# Tuning a minibinder against an Aureimonas HPt domain-containing protein

The starting design is an 80-residue minibinder that sets its first helix, a loop and its fourth strand against a largely helical site on an HPt domain-containing protein from Aureimonas.

Target sequence: MNQRRRVLDRQSGETAEAARPSRARPIDLVHLAGQTLGDRALEREILGLMAIQVEQCSARLGTANDGERRSLAHAIKGAARNIGAFALADRAEVSENHPGDSLATASLLAEMQRTGAFIRTLLG

Starting design: DLRERYVRAFQRLIDKAMEKYGLEVKREVKREGPNSVEYEVELQAGDLVRRFVLRVSREPDPSDPDSPDDDYPFSLFIEQ

Modelled complex:
Amino acid sequence: MNQRRRVLDRQSGETAEAARPSRARPIDLVHLAGQTLGDRALEREILGLMAIQVEQCSARLGTANDGERRSLAHAIKGAARNIGAFALADRAEVSENHPGDSLATASLLAEMQRTGAFIRTLLG
Amino acid sequence: DLRERYVRAFQRLIDKAMEKYGLEVKREVKREGPNSVEYEVELQAGDLVRRFVLRVSREPDPSDPDSPDDDYPFSLFIEQ
Repeated sequence: MNQRRRVLDRQSGETAEAARPSRARPIDLVHLAGQTLGDRALEREILGLMAIQVEQCSARLGTANDGERRSLAHAIKGAARNIGAFALADRAEVSENHPGDSLATASLLAEMQRTGAFIRTLLG
Repeated sequence: DLRERYVRAFQRLIDKAMEKYGLEVKREVKREGPNSVEYEVELQAGDLVRRFVLRVSREPDPSDPDSPDDDYPFSLFIEQ
């Protein structure tokens, strides 16, 4: 009879916190450098293209149906993995698998905004 | 226009790989469909093989079945 031990379940609530986000930057720049063979001008062009793609996809996601969400998420996932935007790729994968989930879409949009802002800082 | 910039960036990457590593084209395939173009290039020097894939896709707009050739999101895949 361990009725008192059931009280210990209340202590487990602390794991809900907060995280201190120790997230890496939105893009792993070492990965990107490897993909572009150290060509700095090519890196800047690829980053510029990604920023445009992120902006266009974000605008379309706001009015997309589930089929379009799945397609946009698939394209974002592939582009993101290639340049080293792995958090973005993870959120895109969730939206691709659950295109009707509005929380997944909101999370994807937030990470797209974060990644786009980071790129704009890099390109100046 | 965005599609053309991706194609040019892909070509520059291929040229850089050939120049930097002395690689030559082993295999090159272009696949065209109604809504996509895929360029696959495999480069080789001895035992070193590098494969590069650019996939450019147009996704139909379901609210406009006569949607023009808009630049949809693209995918650039580089396999190493």

On the binder's helix, R5 and R12 form salt bridges with target E45 and D39, while L2, Y6, L13 and Y21 cover hydrophobic target residues, including L37, L42, L49 and I52. The backbones of binder F74 and L76 hydrogen-bond to target Q53 and N82.

All structures and outcomes here are model predictions, so experiments could disagree. Each design mutates the parent, meaning the best binder so far; residues are the binder's unless labelled as the target's.

## R to K at position 5, L to I at position 13

In the helix, R5 pairs with target E45, and L13 touches target T36, L37 and L42. The design ranks lower. K5 loses the bridge, which R12 picks up, and I13 keeps only target L42. Shorter reach or altered branching could be responsible.

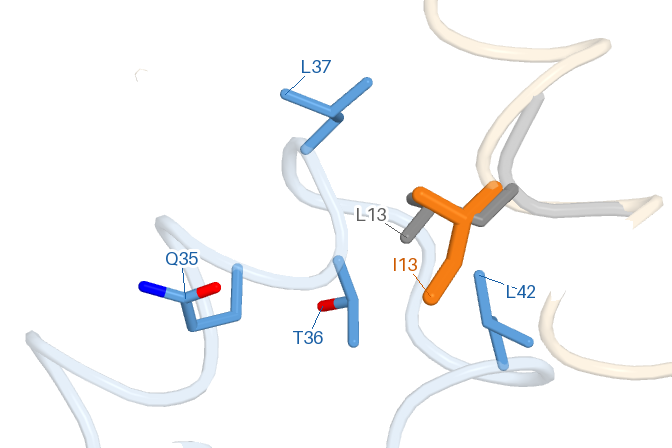
L to I at position 13 near target T36, L37 and L42, with the old side chain gray, the new orange and target residues blue. Dashes in these pictures mark polar contacts in a single prediction; only those that persist from model to model count as bonds in the text.

## F to Y at position 74, I to V at position 78

Loop residue F74 bonds through its backbone to target Q53, while strand residue I78 grazes target Q35 and N82. Predicted affinity is about unchanged, and the parent stays. Y74 now rests against target Q53 and V78 remains peripheral, suggesting an even trade.

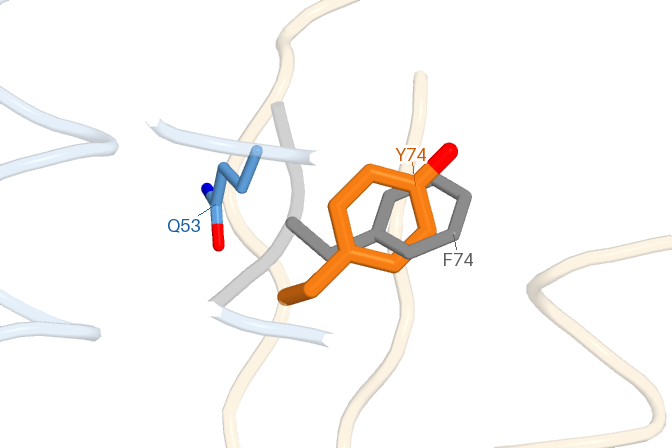
F to Y at position 74, beside target Q53.

## L to W at position 13, F to E at position 77

L13 nestles among target T36, L37 and L42; F77, on the fourth strand, brushes target N82. The design is predicted to bind far worse. It cannot be placed reliably, so crowding by tryptophan and a cost from the new charge are only guesses.

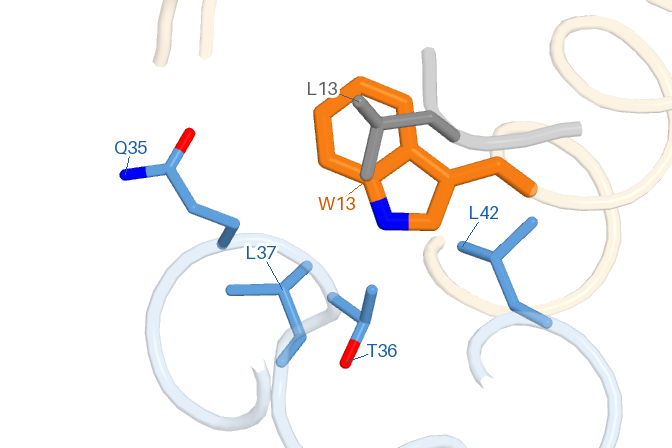
L to W at position 13, with target T36, L37 and L42.

## R to G at position 50, Q to A at position 80

Neither R50, in the third strand, nor terminal Q80 touches the target consistently. The pair is predicted to be harmful. The replacements make no lasting contacts that explain this, though flexible glycine may destabilize the strand.

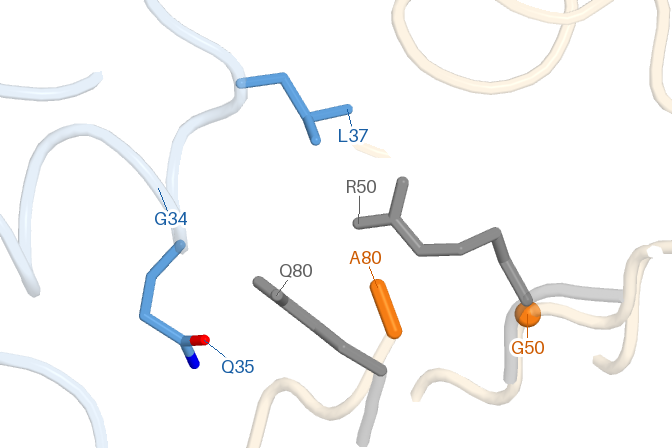
R to G at position 50 and Q to A at position 80, with target G34, Q35 and L37.

## L to Y at position 13, F to L at position 77

L13 meets target T36, L37 and L42, while F77 hardly reaches target N82. Predicted affinity is lower. L77 stays marginal and Y13 loses target T36, so a ring may fit here less well than leucine.

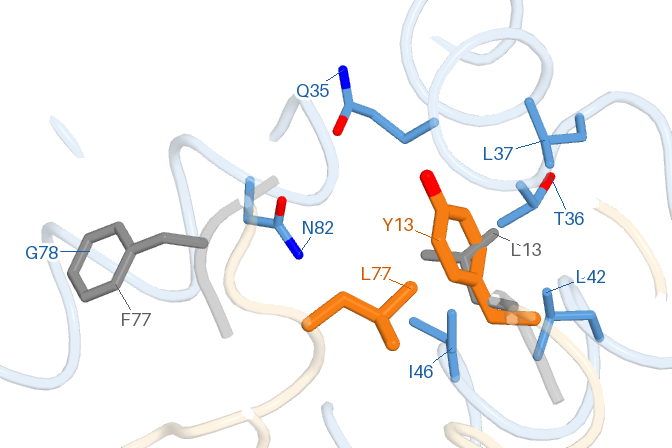
L to Y at position 13 and F to L at position 77, with target T36, L37, L42 and N82.

## E to S at position 59, F to Y at position 74

In the loop, E59 has no regular partner, and F74's backbone bonds to target Q53. This design ranks higher and becomes the parent. S59 remains free and Y74 only skims target Q53 and A75, leaving the gain unexplained. Since Y74 brought no gain alongside V78, removing the charge at 59 may matter.

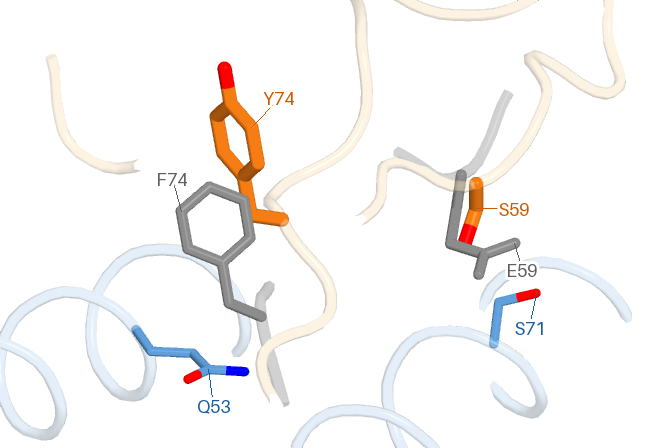
E to S at position 59 and F to Y at position 74, with target Q53 and S71.

## R to A at position 5, P to S at position 60

R5 bridges to target E45 and lies against target L49; loop residue P60 lacks a steady contact. The design is predicted to bind worse. A5 keeps only the packing, and R12 abandons target D39 and L42 for target E45. One arginine apparently cannot do the work of both.

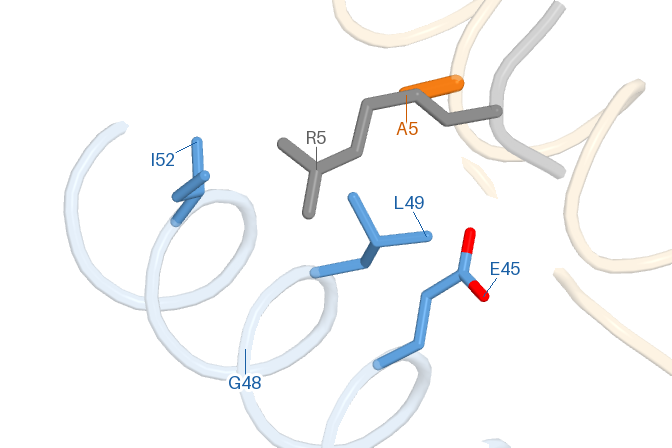
R to A at position 5, near target E45 and L49.

## Y to F at position 72, Q to A at position 80

Neither loop residue Y72 nor Q80 holds a target contact. The mutations are predicted to be harmful, although F72 gains packing with target L72. Contacts offer no explanation; A80 recurs from another lower-ranked design but is not tested alone.

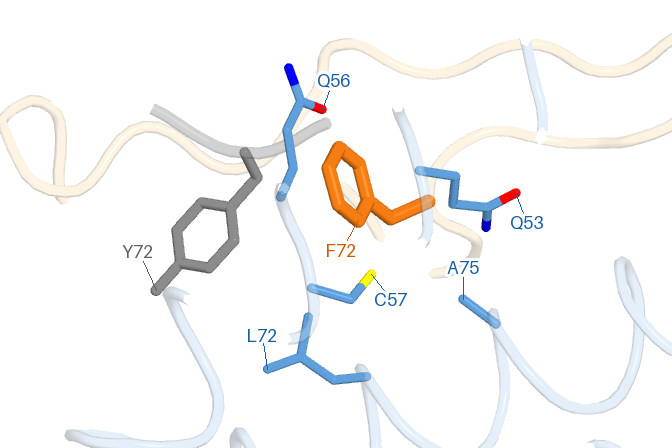
Y to F at position 72 near target Q56 and L72, with the old binder overlaid on the new pose.

## R to S at position 12, K to H at position 20

Along the helix, R12 pairs with target D39 and K20 grazes target L37. The design ranks lower. The binder shifts, H20 settles against target L37, and K16 takes over the bridge. These gains may not repay losing R12's charge and L13's contact with target L37.

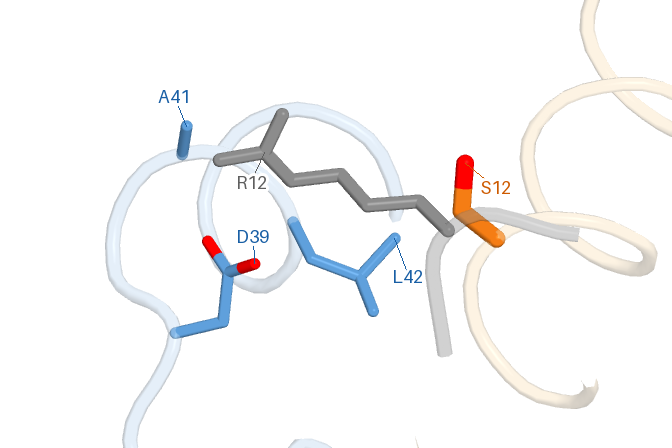
R to S at position 12, near target D39 and L42.

## K to R at position 16, D to E at position 61

Helix residue K16 lies against target L37 and D39; loop residue D61 has no stable partner in this parent. Predicted affinity is higher, and both mutations carry forward. R16 leaves target L37 but forms a salt bridge with target D39, a plausible source of the gain because E61 stays unengaged.

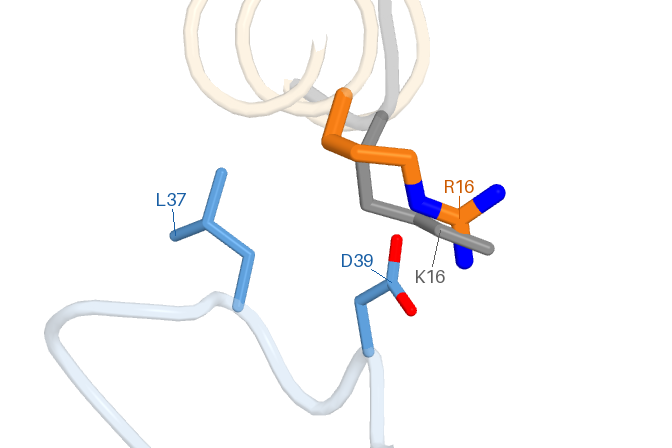
K to R at position 16, near target L37 and D39.

## A to Y at position 17, D to N at position 71

Helix residue A17 scarcely reaches target L37, and loop residue D71 forms a salt bridge with target R60. The pair is predicted to be helpful, giving a new parent. Y17 covers target L37, which L13 releases, and hydrogen-bonds to the backbone of target Q35. N71 trades its bridge for packing against target Q56. Tyrosine's ring and hydroxyl seem suited to this mixed surface, though either mutation could contribute.

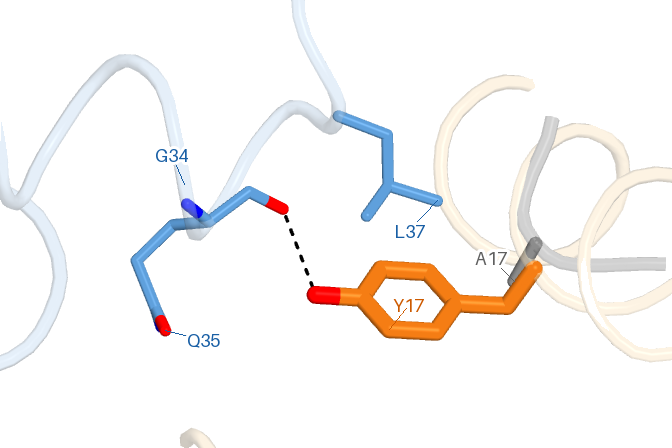
A to Y at position 17, near target Q35 and L37.

## R to H at position 5, A to W at position 9

R5 pairs with target E45; A9, a helical turn away, lightly touches target L42, E45 and L49. The design is predicted to bind worse. W9 adds packing and a hydrogen bond to the backbone of target L42, but H5 makes no bridge, and R12 switches from target D39 to E45. Disrupted charge pairing probably outweighs the added packing.

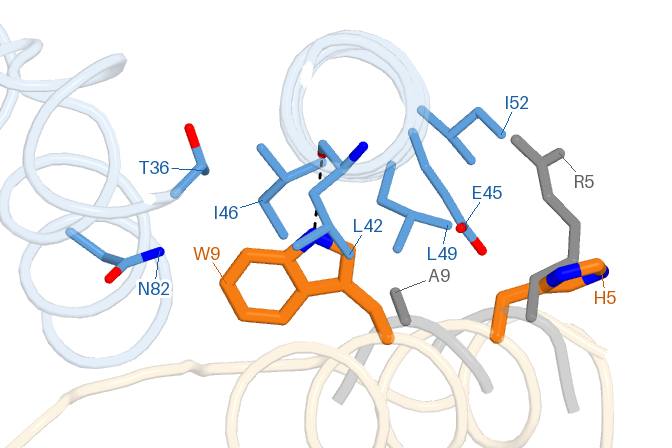
R to H at position 5 and A to W at position 9, with target L42, E45, I46 and L49.

## P to E at position 62, S to N at position 75

In the loop, P62 now lacks a steady partner, while S75's backbone bonds to target Q53. Predicted affinity is lower. N75 loses that bond, the binder shifts, and residues 70 to 72 lose contacts with target Q56. Either mutation might reshape the loop.

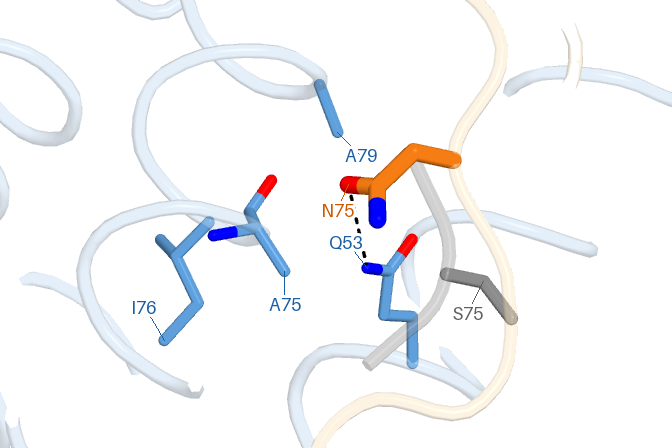
S to N at position 75, near target Q53, A75 and A79.

## P to S at position 60, S to N at position 75

P60 makes no lasting contact, and S75 has its backbone bond to target Q53. The design ranks lower. That bond disappears again, and P73 leaves target R60. The repeat suggests asparagine fits poorly, although both designs also remove a proline.

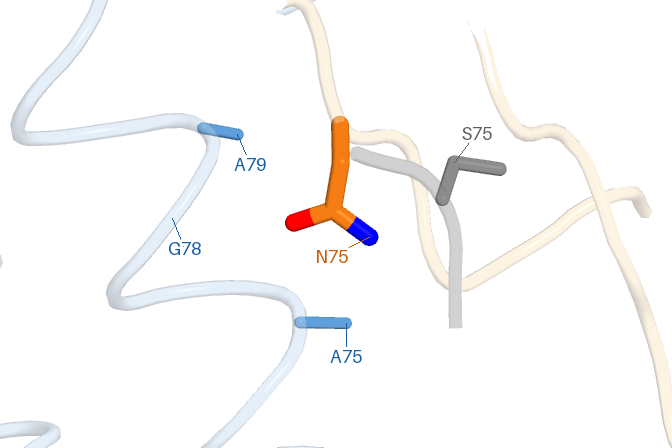
S to N at position 75 near target A75, G78 and A79, with the old binder overlaid on the new pose.

## R to T at position 5, A to S at position 9

R5 bridges to target E45, which A9 only brushes. Predicted affinity is far lower. S9 hydrogen-bonds to that glutamate, but T5 keeps only target L49, and the loop loses several contacts while gaining others. A neutral hydrogen bond seems a poor substitute for the charge pair.

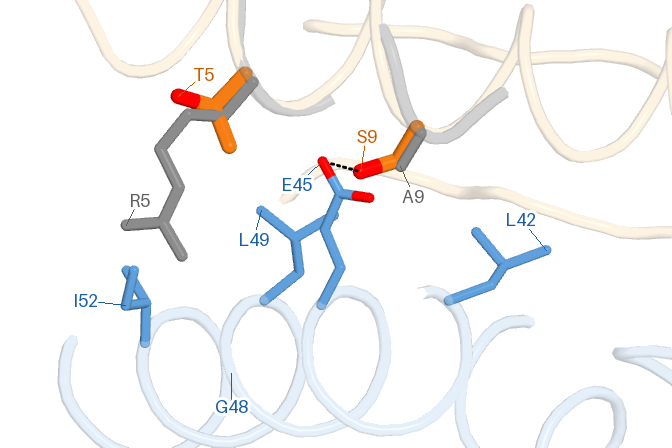
R to T at position 5 and A to S at position 9, with target L42, E45 and L49.

## L to E at position 2, R to Y at position 12

L2 rests on target I52, and R12 pairs with target D39. The design ranks far lower. E2 and Y12 hydrogen-bond to target Q56 and D39 respectively, while the binder shifts and loses its backbone bonds to target Q56. Sacrificing both a hydrophobic contact and a salt bridge is the likely cost.

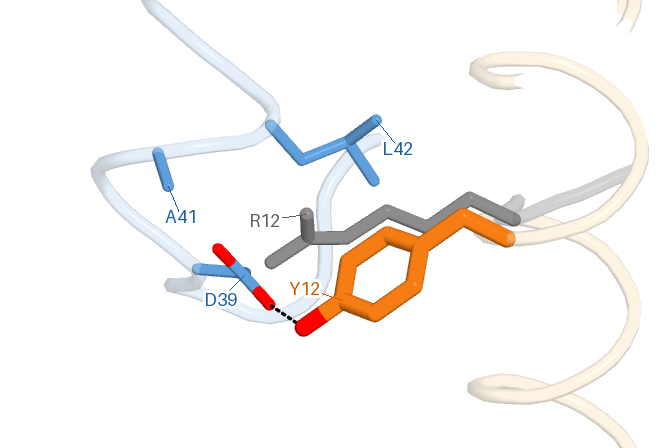
R to Y at position 12, near target D39 and L42.

## L to Q at position 13, R to K at position 16

L13 now touches target L42, and R16 bridges to target D39. The pair is predicted to be harmful. K16 preserves the bridge, so suspicion falls on polar Q13 beside target L42, despite its new hydrogen bond to the backbone of target Q35.

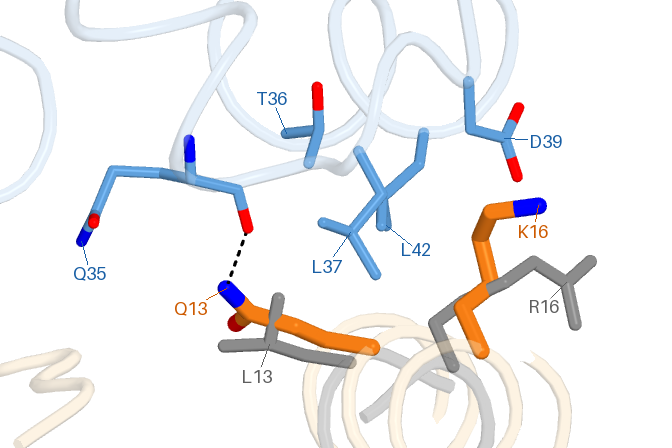
L to Q at position 13 and R to K at position 16, with target Q35, D39 and L42.

## The final design and what the target favors

The best design is the one that introduces Y17 and N71, while inheriting R16, S59, E61 and Y74. It ranks far higher than the start, with a confidently predicted interface.

Final sequence: DLRERYVRAFQRLIDRYMEKYGLEVKREVKREGPNSVEYEVELQAGDLVRRFVLRVSRSPEPSDPDSPDDNYPYSLFIEQ

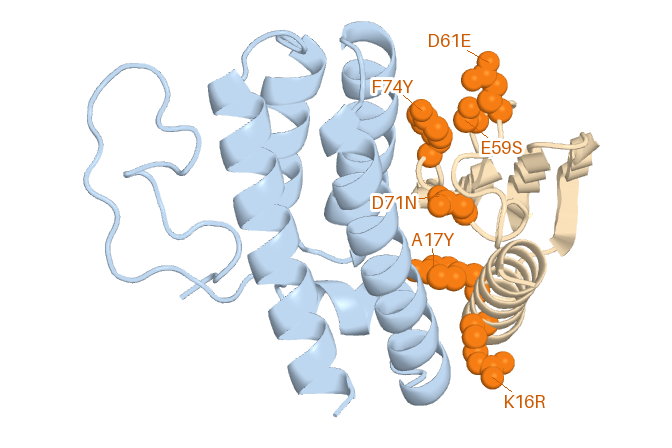
The final complex, with the target pale blue, the binder pale orange and side chains that differ from the start as orange spheres.

The predictions favor a helix offering long, positive side chains to the target's acids: R5 for target E45, and R12 and R16 for target D39. Around them, they favor hydrophobic packing by L2, Y6 and L13 against target I52, L49 and L42, with a tyrosine at 17 reaching target L37 and the Q35 backbone. In the loop, the favored arrangement keeps backbone bonds from D70 and Y72 to target Q56 and from S75 to target Q53, with P73 and Y74 against target L72.

Because mutations come in pairs, individual blame is uncertain. Still, the predictions argue against replacing R5 or R12, putting aromatic, beta-branched or polar residues at 13, or combining asparagine at 75 with the loss of a loop proline.